The target was a phage tail assembly protein, or possibly one domain of it.

Target sequence: MDYPSENIQIALYTPVTLPDGTRIEQITLREPRVRDRIAFAKDHGQEEEKEARMIAALCNLTEQDIWLLTAADYIQLTDAFNVFMLPPEKRMKSGS

Starting binder, a minibinder of 69 residues: SPRRLSYEELVEALAEIARRQGVPDPERVVRRMLRRFSPRFIEILKELTEEELEYFFRPYANFHGIFRQ

In silico complex, binder last:
């Protein structure tokens, strides 16, 4: 059985309204690929800034959208990124 | 059923992995890393074997540049 390797959905504790009026209650984070690792390595920004840009790209959001999230919800996104670093068979067992 | 690590055992396992990969002051680095994880993700890590922890740590540390701090 192939693992679901493309996306993790994250329900926000604190939904946000984007500047264009769009309300976000959940975020989908896609699996990082080699191009994401290369983009992160080439990014010369401060550590927290470049992390936010990477997370934004994986979520199909802007960095500015990410800055609107609570710290707790941002940590949920970085945890989802970390799930993709687990052995594939453990990603399914790590679900709630 | 797999043995579940305590938090301190998780720190010790990851610190040993980090030490073998050349991370200076590995316990401090690992504790700083773990503080950024949610409690839920910490519980996931506590259920991993040492080989699975190394599988996770190596790409995570590489991606985040932990060796450069």
């Amino acid at each position: 059985m192939d693992y679901p390797s493309e996306n993790i959905q994250i329900a926000l504790y604190t939904p946000v309204t984007l500047p264009d009026g769009t309300r976000i209650e959940q975020i989908t984070l896609r699996e990082p690929r080699v191009r994401d690792r290369i983009a992160f390595a080439k990014d010369h920004g401060q550590e927290e800034e470049k992390e936010a840009r990477m997370i934004a790209a994986l979520c199909n959001l802007t960095e500015q959208d990410i800055w609107l999230l609570t710290a707790a919800d941002y940590i949920q996104l970085t945890d989802a990124f970390n799930v993709f670093m687990l052995p594939p068979e453990k990603r399914m067992k790590s679900g709630s | 059923s797999p043995r579940r690590l305590s938090y301190e055992e998780l720190v010790e396992a990851l610190a040993e992995i980090a030490r073998r990969q050349g991370v200076p002051d590995p316990e401090r680095v690992v504790r700083r890393m773990l503080r950024r994880f949610s409690p839920r993700f910490i519980e996931i890590l506590k259920e991993l074997t040492e080989e699975e922890l190394e599988y996770f740590f190596r790409p995570y540390a590489n991606f985040h540049g932990i060796f450069r701090q």

All structures and effects described here were computed, and none was measured by experiment.

Carrying S38H, the binder was predicted to bind more weakly than the starting design. Ser38, in a loop of the binder, had been hydrogen-bonded to the target's Asp79 through both its backbone and its side chain. Histidine rested against the target's Ile75 and Asp79 but kept neither bond. A small hydroxyl can meet a carboxylate close to the main chain, and the bulkier ring probably could not reproduce that geometry. Serine was retained.

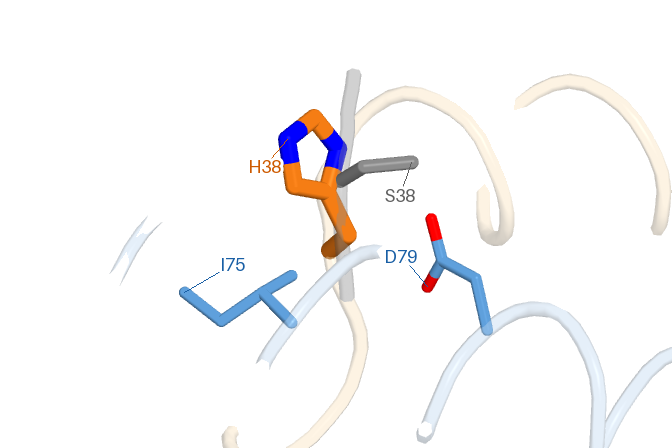
S38H beside the target's Ile75 and Asp79, with the old side chain in gray, the new one in orange and target residues in blue. In every panel, a dashed line is a polar contact in that particular model; the discussion ignores those that don't recur across predictions.

The P2N change boosted the predicted affinity for the target. Position 2 lay in a loop at the binder's amino terminus, where neither proline nor asparagine made a lasting contact with the target. Asparagine is more polar and leaves the backbone freer, but the contacts did not explain the gain. This variant became the current lead.

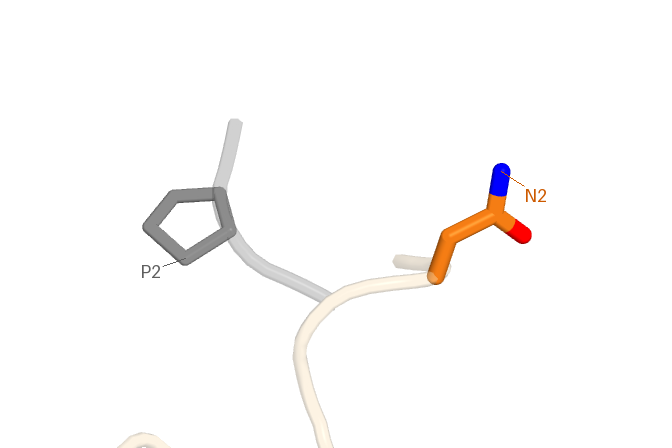
P2N, with the old binder superimposed on the new model and no target residue near enough to be drawn.

Variant E52D showed essentially no change in computed affinity. Glu52, in the binder's fourth helix, lay against the target's Pro87 and Lys90 and formed a salt bridge with the lysine, while sitting near the like charge of the target's Glu89. Aspartate, shorter by one methylene group, preserved both the attraction and the potential repulsion. The current lead kept glutamate.

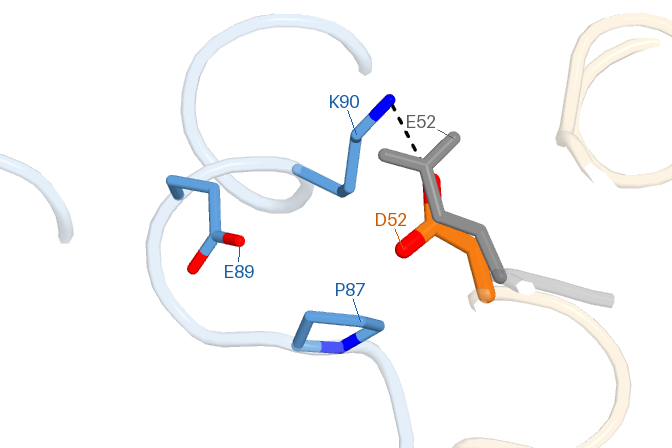
E52D with the target's Pro87, Glu89 and Lys90.

With P59A, binding was expected to be better than in the current lead. Both proline and alanine touched the target's Met85 from the binder's fourth helix. Proline lacks the amide hydrogen needed for regular helical bonding, so alanine may have let the helix settle more comfortably while preserving a small nonpolar contact. The binder's Glu52 also ceased to lie close to the target's Glu89, although that proximity came and went in later variants with no consistent effect. P59A joined P2N in the current lead.

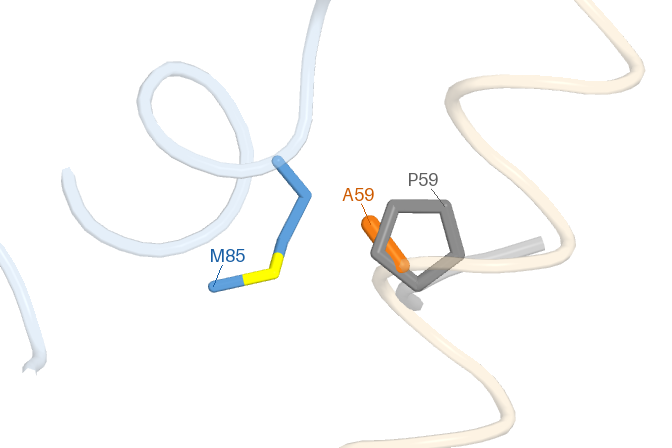
P59A next to the target's Met85.

Carrying N62G, the binder was predicted to bind about as well as the current lead. Asn62, further along the fourth helix, had leaned on the target's Arg37. Glycine gave up that side-chain contact and made a backbone hydrogen bond to the same arginine. Either the new bond offset the loss or the asparagine had contributed little. The change was not carried forward.

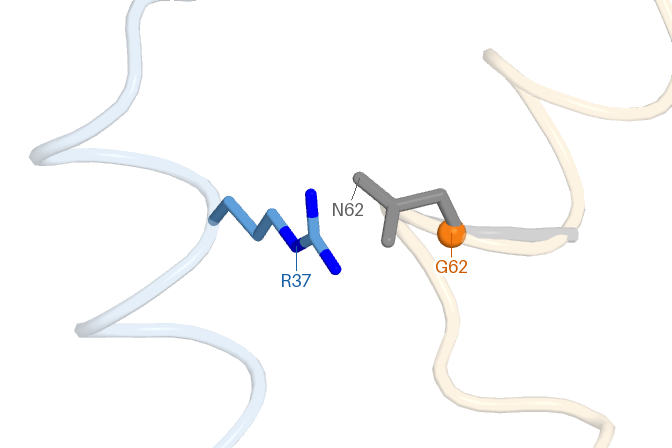
N62G with the target's Arg37.

The F41R change severely compromised the predicted affinity. Phe41, in the binder's third helix, had covered the target's Asn82, Val83 and Leu86. With arginine in its place, the complex could not be modelled with confidence, so no new contacts could be assigned. A flexible, charged side chain was probably a poor substitute for an aromatic ring on this largely nonpolar patch. Phenylalanine stayed.

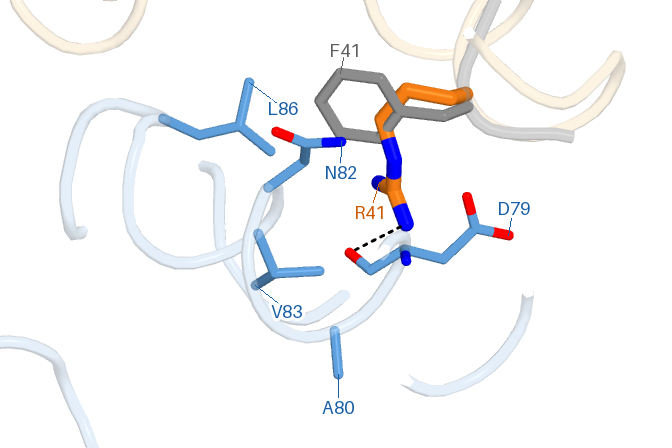
F41R with the target's Asp79, Ala80, Asn82, Val83 and Leu86.

Variant E52D, now made in the lead containing Ala59, again left the computed affinity about the same. Like glutamate, aspartate touched the target's Pro87 and formed a salt bridge with Lys90. It also brought a negative charge back near the target's Glu89, and the binder's Leu48 lost contact with Lys90. These shifts had little apparent cost, suggesting that either acidic side chain could serve here. Glu52 was retained.

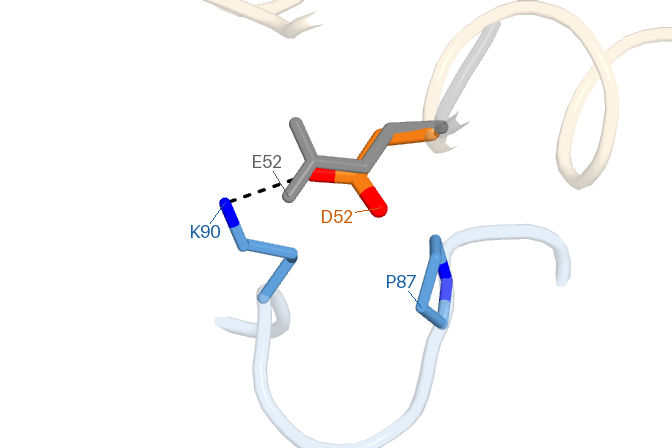
E52D with the target's Pro87 and Lys90.

With I44F, binding was expected to be comparable to that of the current lead. Ile44, in the binder's third helix, had only grazed the target's Leu86 and Ser94. The larger phenylalanine made fuller contact with both and reached the target's Lys90, while the binder's Phe41 lost its contact with the target's Val83. New packing in one place may have been paid for in another, and the change was set aside.

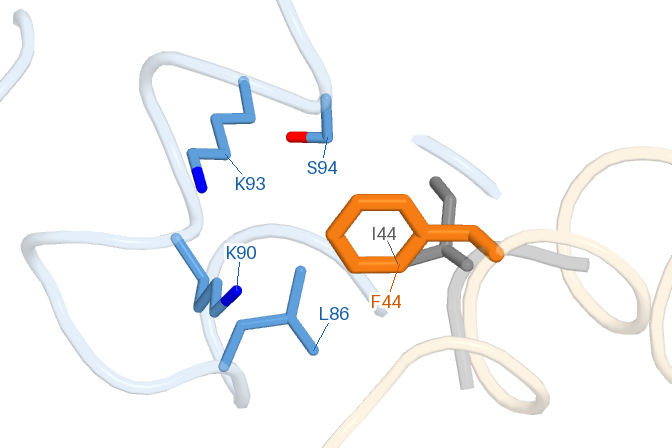
I44F among the target's Leu86, Lys90, Lys93 and Ser94.

Carrying F41A, the binder was predicted to be far weaker than the current lead. Alanine merely brushed the target's Asp79 and left behind the contacts that the ring had made with Asn82, Val83 and Leu86. The binder's Ile44 and Leu48 now met Leu86, but its Phe37 lost contact with Asn82. Because alanine introduced no charge, this result suggested that losing the ring was itself costly, and that neighboring side chains could not make up for it. Phe41 remained.

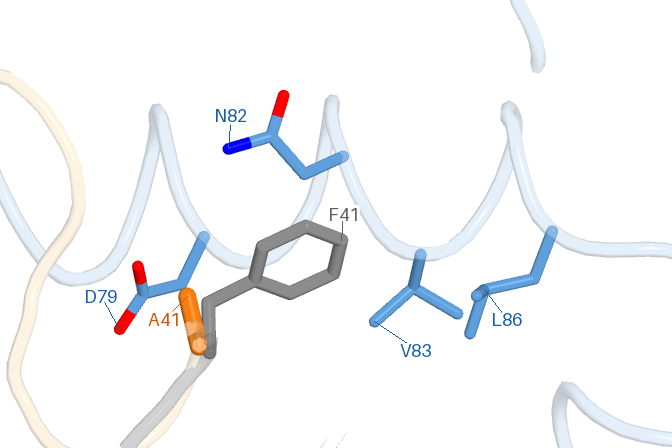
F41A with the target's Asp79, Asn82, Val83 and Leu86.

The N62E change left the predicted affinity largely intact. Glutamate kept the contact that asparagine had made with the target's Arg37 and added a salt bridge to it. Elsewhere, the binder's Phe63 reached the target's Pro32, and its Glu52 lay near the target's Glu89 again. An ion pair must repay the cost of displacing water from both charges, which may be why this one brought no net benefit. With glycine and glutamate both tolerated, position 62 appeared undemanding, and asparagine was kept.

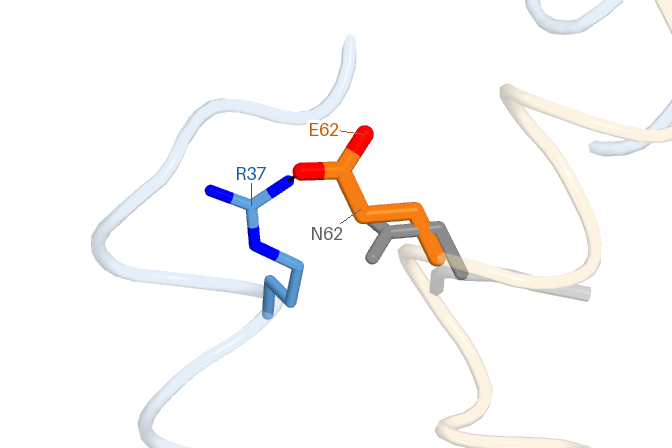
N62E beside the target's Arg37.

Variant I44L produced no appreciable change in computed affinity. Leucine, which branches further from the backbone, sat more fully against the target's Leu86 and Ser94 than isoleucine had. The binder's Glu52 was also close to the target's Glu89. As with phenylalanine, additional nonpolar contact from position 44 gave no advantage, and the current lead was unchanged.

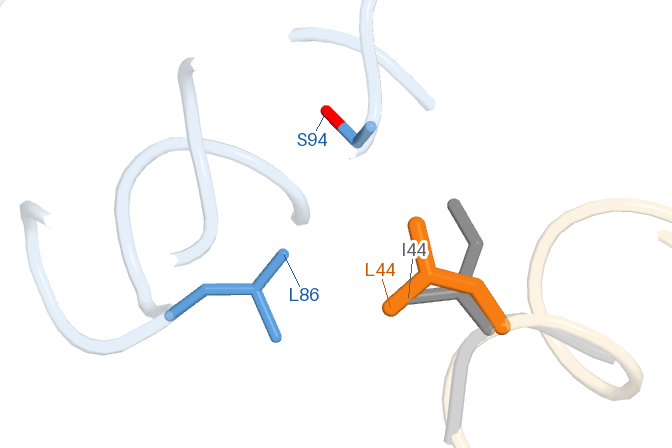
I44L with the target's Leu86 and Ser94.

With I44Q, binding was again expected to be comparable. The polar glutamine skimmed the target's Val83 and Leu86, replacing the similarly light contacts of isoleucine with Leu86 and Ser94, and the binder's Glu52 once more approached the target's Glu89. Aromatic, aliphatic and polar side chains had now behaved alike, suggesting that position 44 lay at the margin of the interface. Isoleucine stayed.

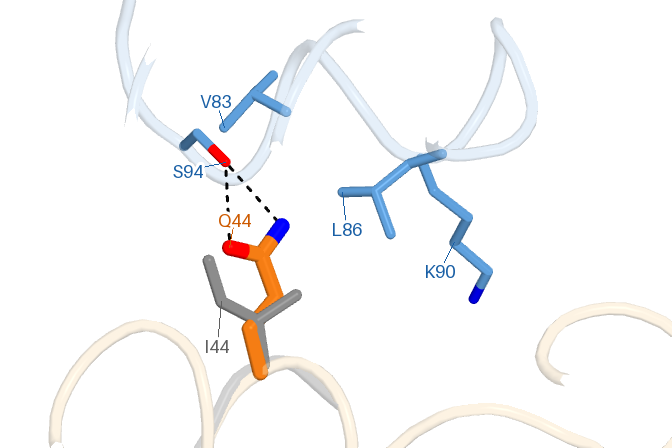
I44Q with the target's Val83, Leu86, Lys90 and Ser94.

Carrying F56Y, the binder was predicted to bind much more weakly than the current lead. Phe56, in the binder's fourth helix, had rested on the target's Met85 and Leu86. Tyrosine kept those contacts and added a hydrogen bond to the target's Asn82. The binder's Ile44 also gained contact with Leu86, while its Glu52 came near the target's Glu89. These contacts did not readily explain so large a loss. One possibility was that fitting a hydroxyl into a snug, nonpolar site cost more than the hydrogen bond returned. The change was rejected.

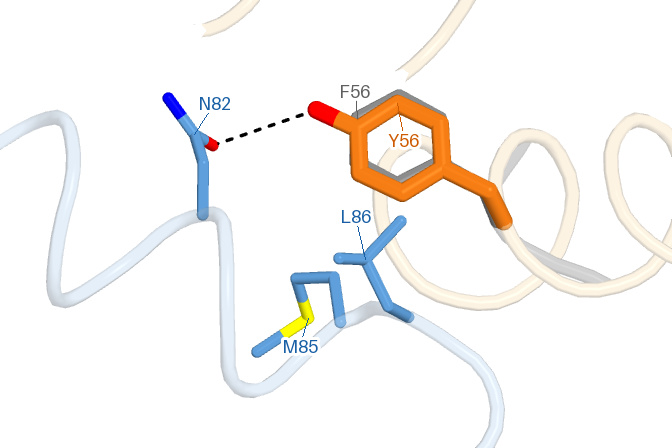
F56Y with the target's Asn82, Met85 and Leu86.

The R36Q change had little effect on the predicted affinity. Arg36, in the binder's second helix, had formed a salt bridge with the target's Glu51, whereas the neutral glutamine made no persistent contact with the target. The binder's Glu52 again lay near the target's Glu89. The salt bridge therefore seemed dispensable, perhaps because water could satisfy both partners nearly as well. The current lead nevertheless kept arginine.

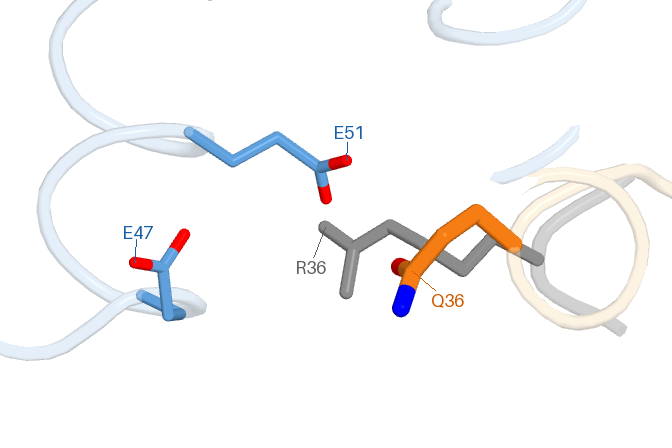
R36Q near the target's Glu47 and Glu51.

Variant F56D showed a large loss in computed affinity. Aspartate still touched the target's Leu86 but no longer reached Met85, and it placed a charge where the phenyl ring had met nonpolar side chains. Together with the tyrosine result, this suggested that the site needed hydrophobic bulk and accommodated polar groups poorly. Phe56 was retained.

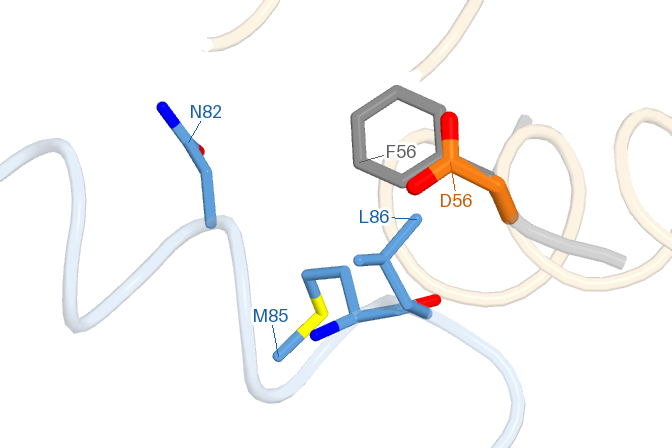
F56D with the target's Asn82, Met85 and Leu86.

With F37I, binding was expected to be better than in the current lead. Phe37, in the loop following the binder's second helix, had pressed against the target's Asn82, which isoleucine touched only lightly. Meanwhile the binder's Tyr55 gained a contact with the target's Met85. The smaller side chain may have allowed the fourth helix to seat more favorably, so that the benefit arose away from the changed residue. F37I joined P2N and P59A in the current lead.

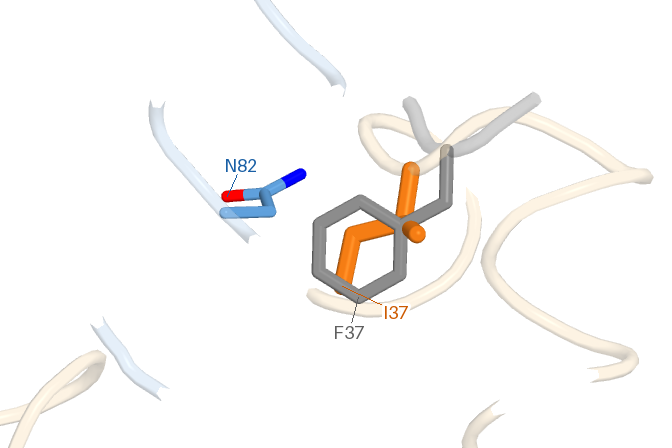
F37I beside the target's Asn82.

Carrying F41N, the binder was predicted to be much weaker than the current lead. Asparagine lay against the target's Asp79 instead of spanning Asn82, Val83 and Leu86, and the binder's Tyr60 lost contact with the target's Met85. Charged, small and neutral polar replacements had all fared badly here, consistent with a need for a broad nonpolar side chain. Phe41 was kept.

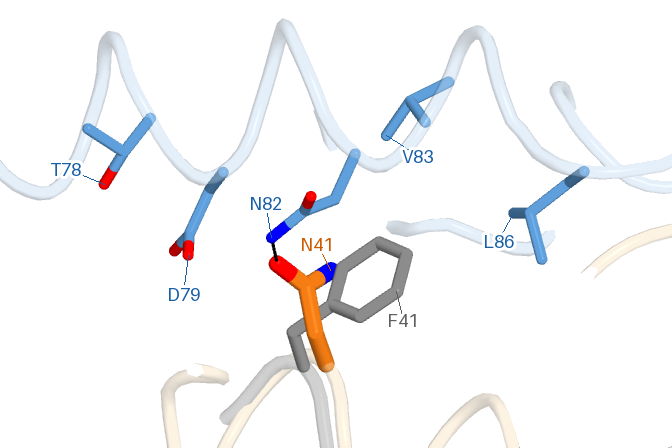
F41N with the target's Thr78, Asp79, Asn82, Val83 and Leu86.

The F63Y change compromised the predicted affinity. Phe63, in the binder's fourth helix, had nestled among the target's Asp36, Arg37, Phe40, Met54 and Phe81. Tyrosine kept Arg37, Met54 and Phe81 but exchanged Asp36 and Phe40 for Pro32 and Met85. The binder's His64 also lost the target's Phe40 and its Tyr60 lost Met85, although its Phe56 gained Asn82. The hydroxyl probably shifted the ring within this mostly hydrophobic pocket and disturbed the surrounding fit. The change was not adopted.

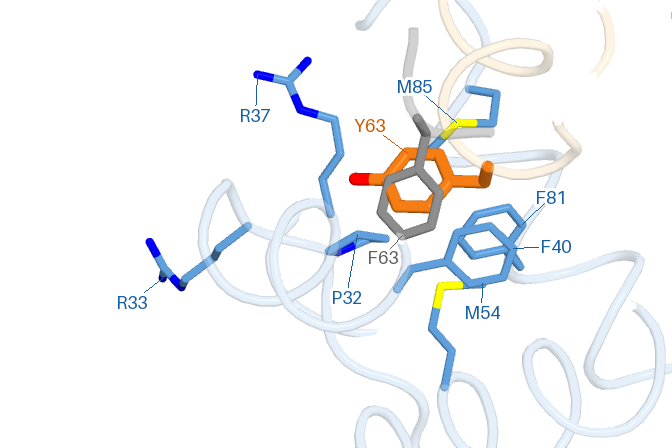
F63Y among the target's Pro32, Arg33, Arg37, Phe40, Met54, Phe81 and Met85.

The best design overall combined P2N, F37I and P59A. It was predicted to bind far better than the starting design, and its interface was modelled with confidence.

Final sequence: SNRRLSYEELVEALAEIARRQGVPDPERVVRRMLRRISPRFIEILKELTEEELEYFFRAYANFHGIFRQ

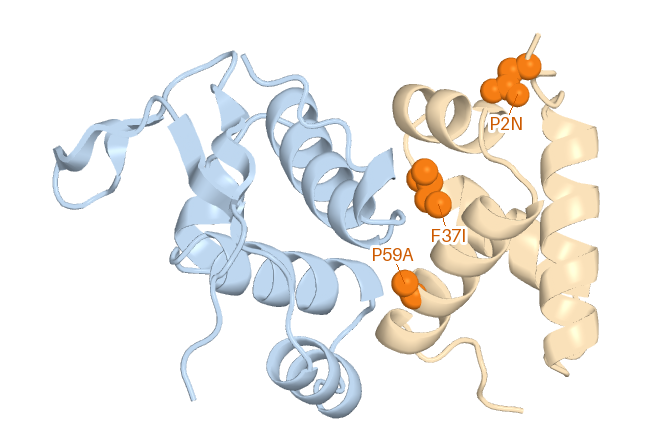
The final complex, with the target in pale blue, the binder in pale orange and the side chains that differ from the start as orange spheres.

For this target, the predictions favored an interface built on phenylalanines: the binder's Phe41 over the target's Asn82, Val83 and Leu86, Phe56 against Met85 and Leu86, and Phe63 in the pocket lined by Arg37, Phe40, Met54 and Phe81. They also favored serine at binder position 38, hydrogen-bonded to the target's Asp79. The binder's Tyr55, Tyr60 and His64 extended the contact surface, though their importance was not tested. Alanine was preferred to proline at binder position 59, and isoleucine to phenylalanine at 37, while the preference for asparagine at 2 remained unexplained.

Binder positions 36, 44 and 62 tolerated the replacements tried, and position 52 accepted either acidic residue opposite the target's Lys90. Adding a salt bridge at 62 or bulk at 44 brought no predicted gain. The changes that the predictions most disfavored were small, polar or charged side chains at 41 and polar groups at 56, followed by histidine at 38 and tyrosine at 63. Even a single hydroxyl added to the ring at 56 or 63 was expected to weaken binding.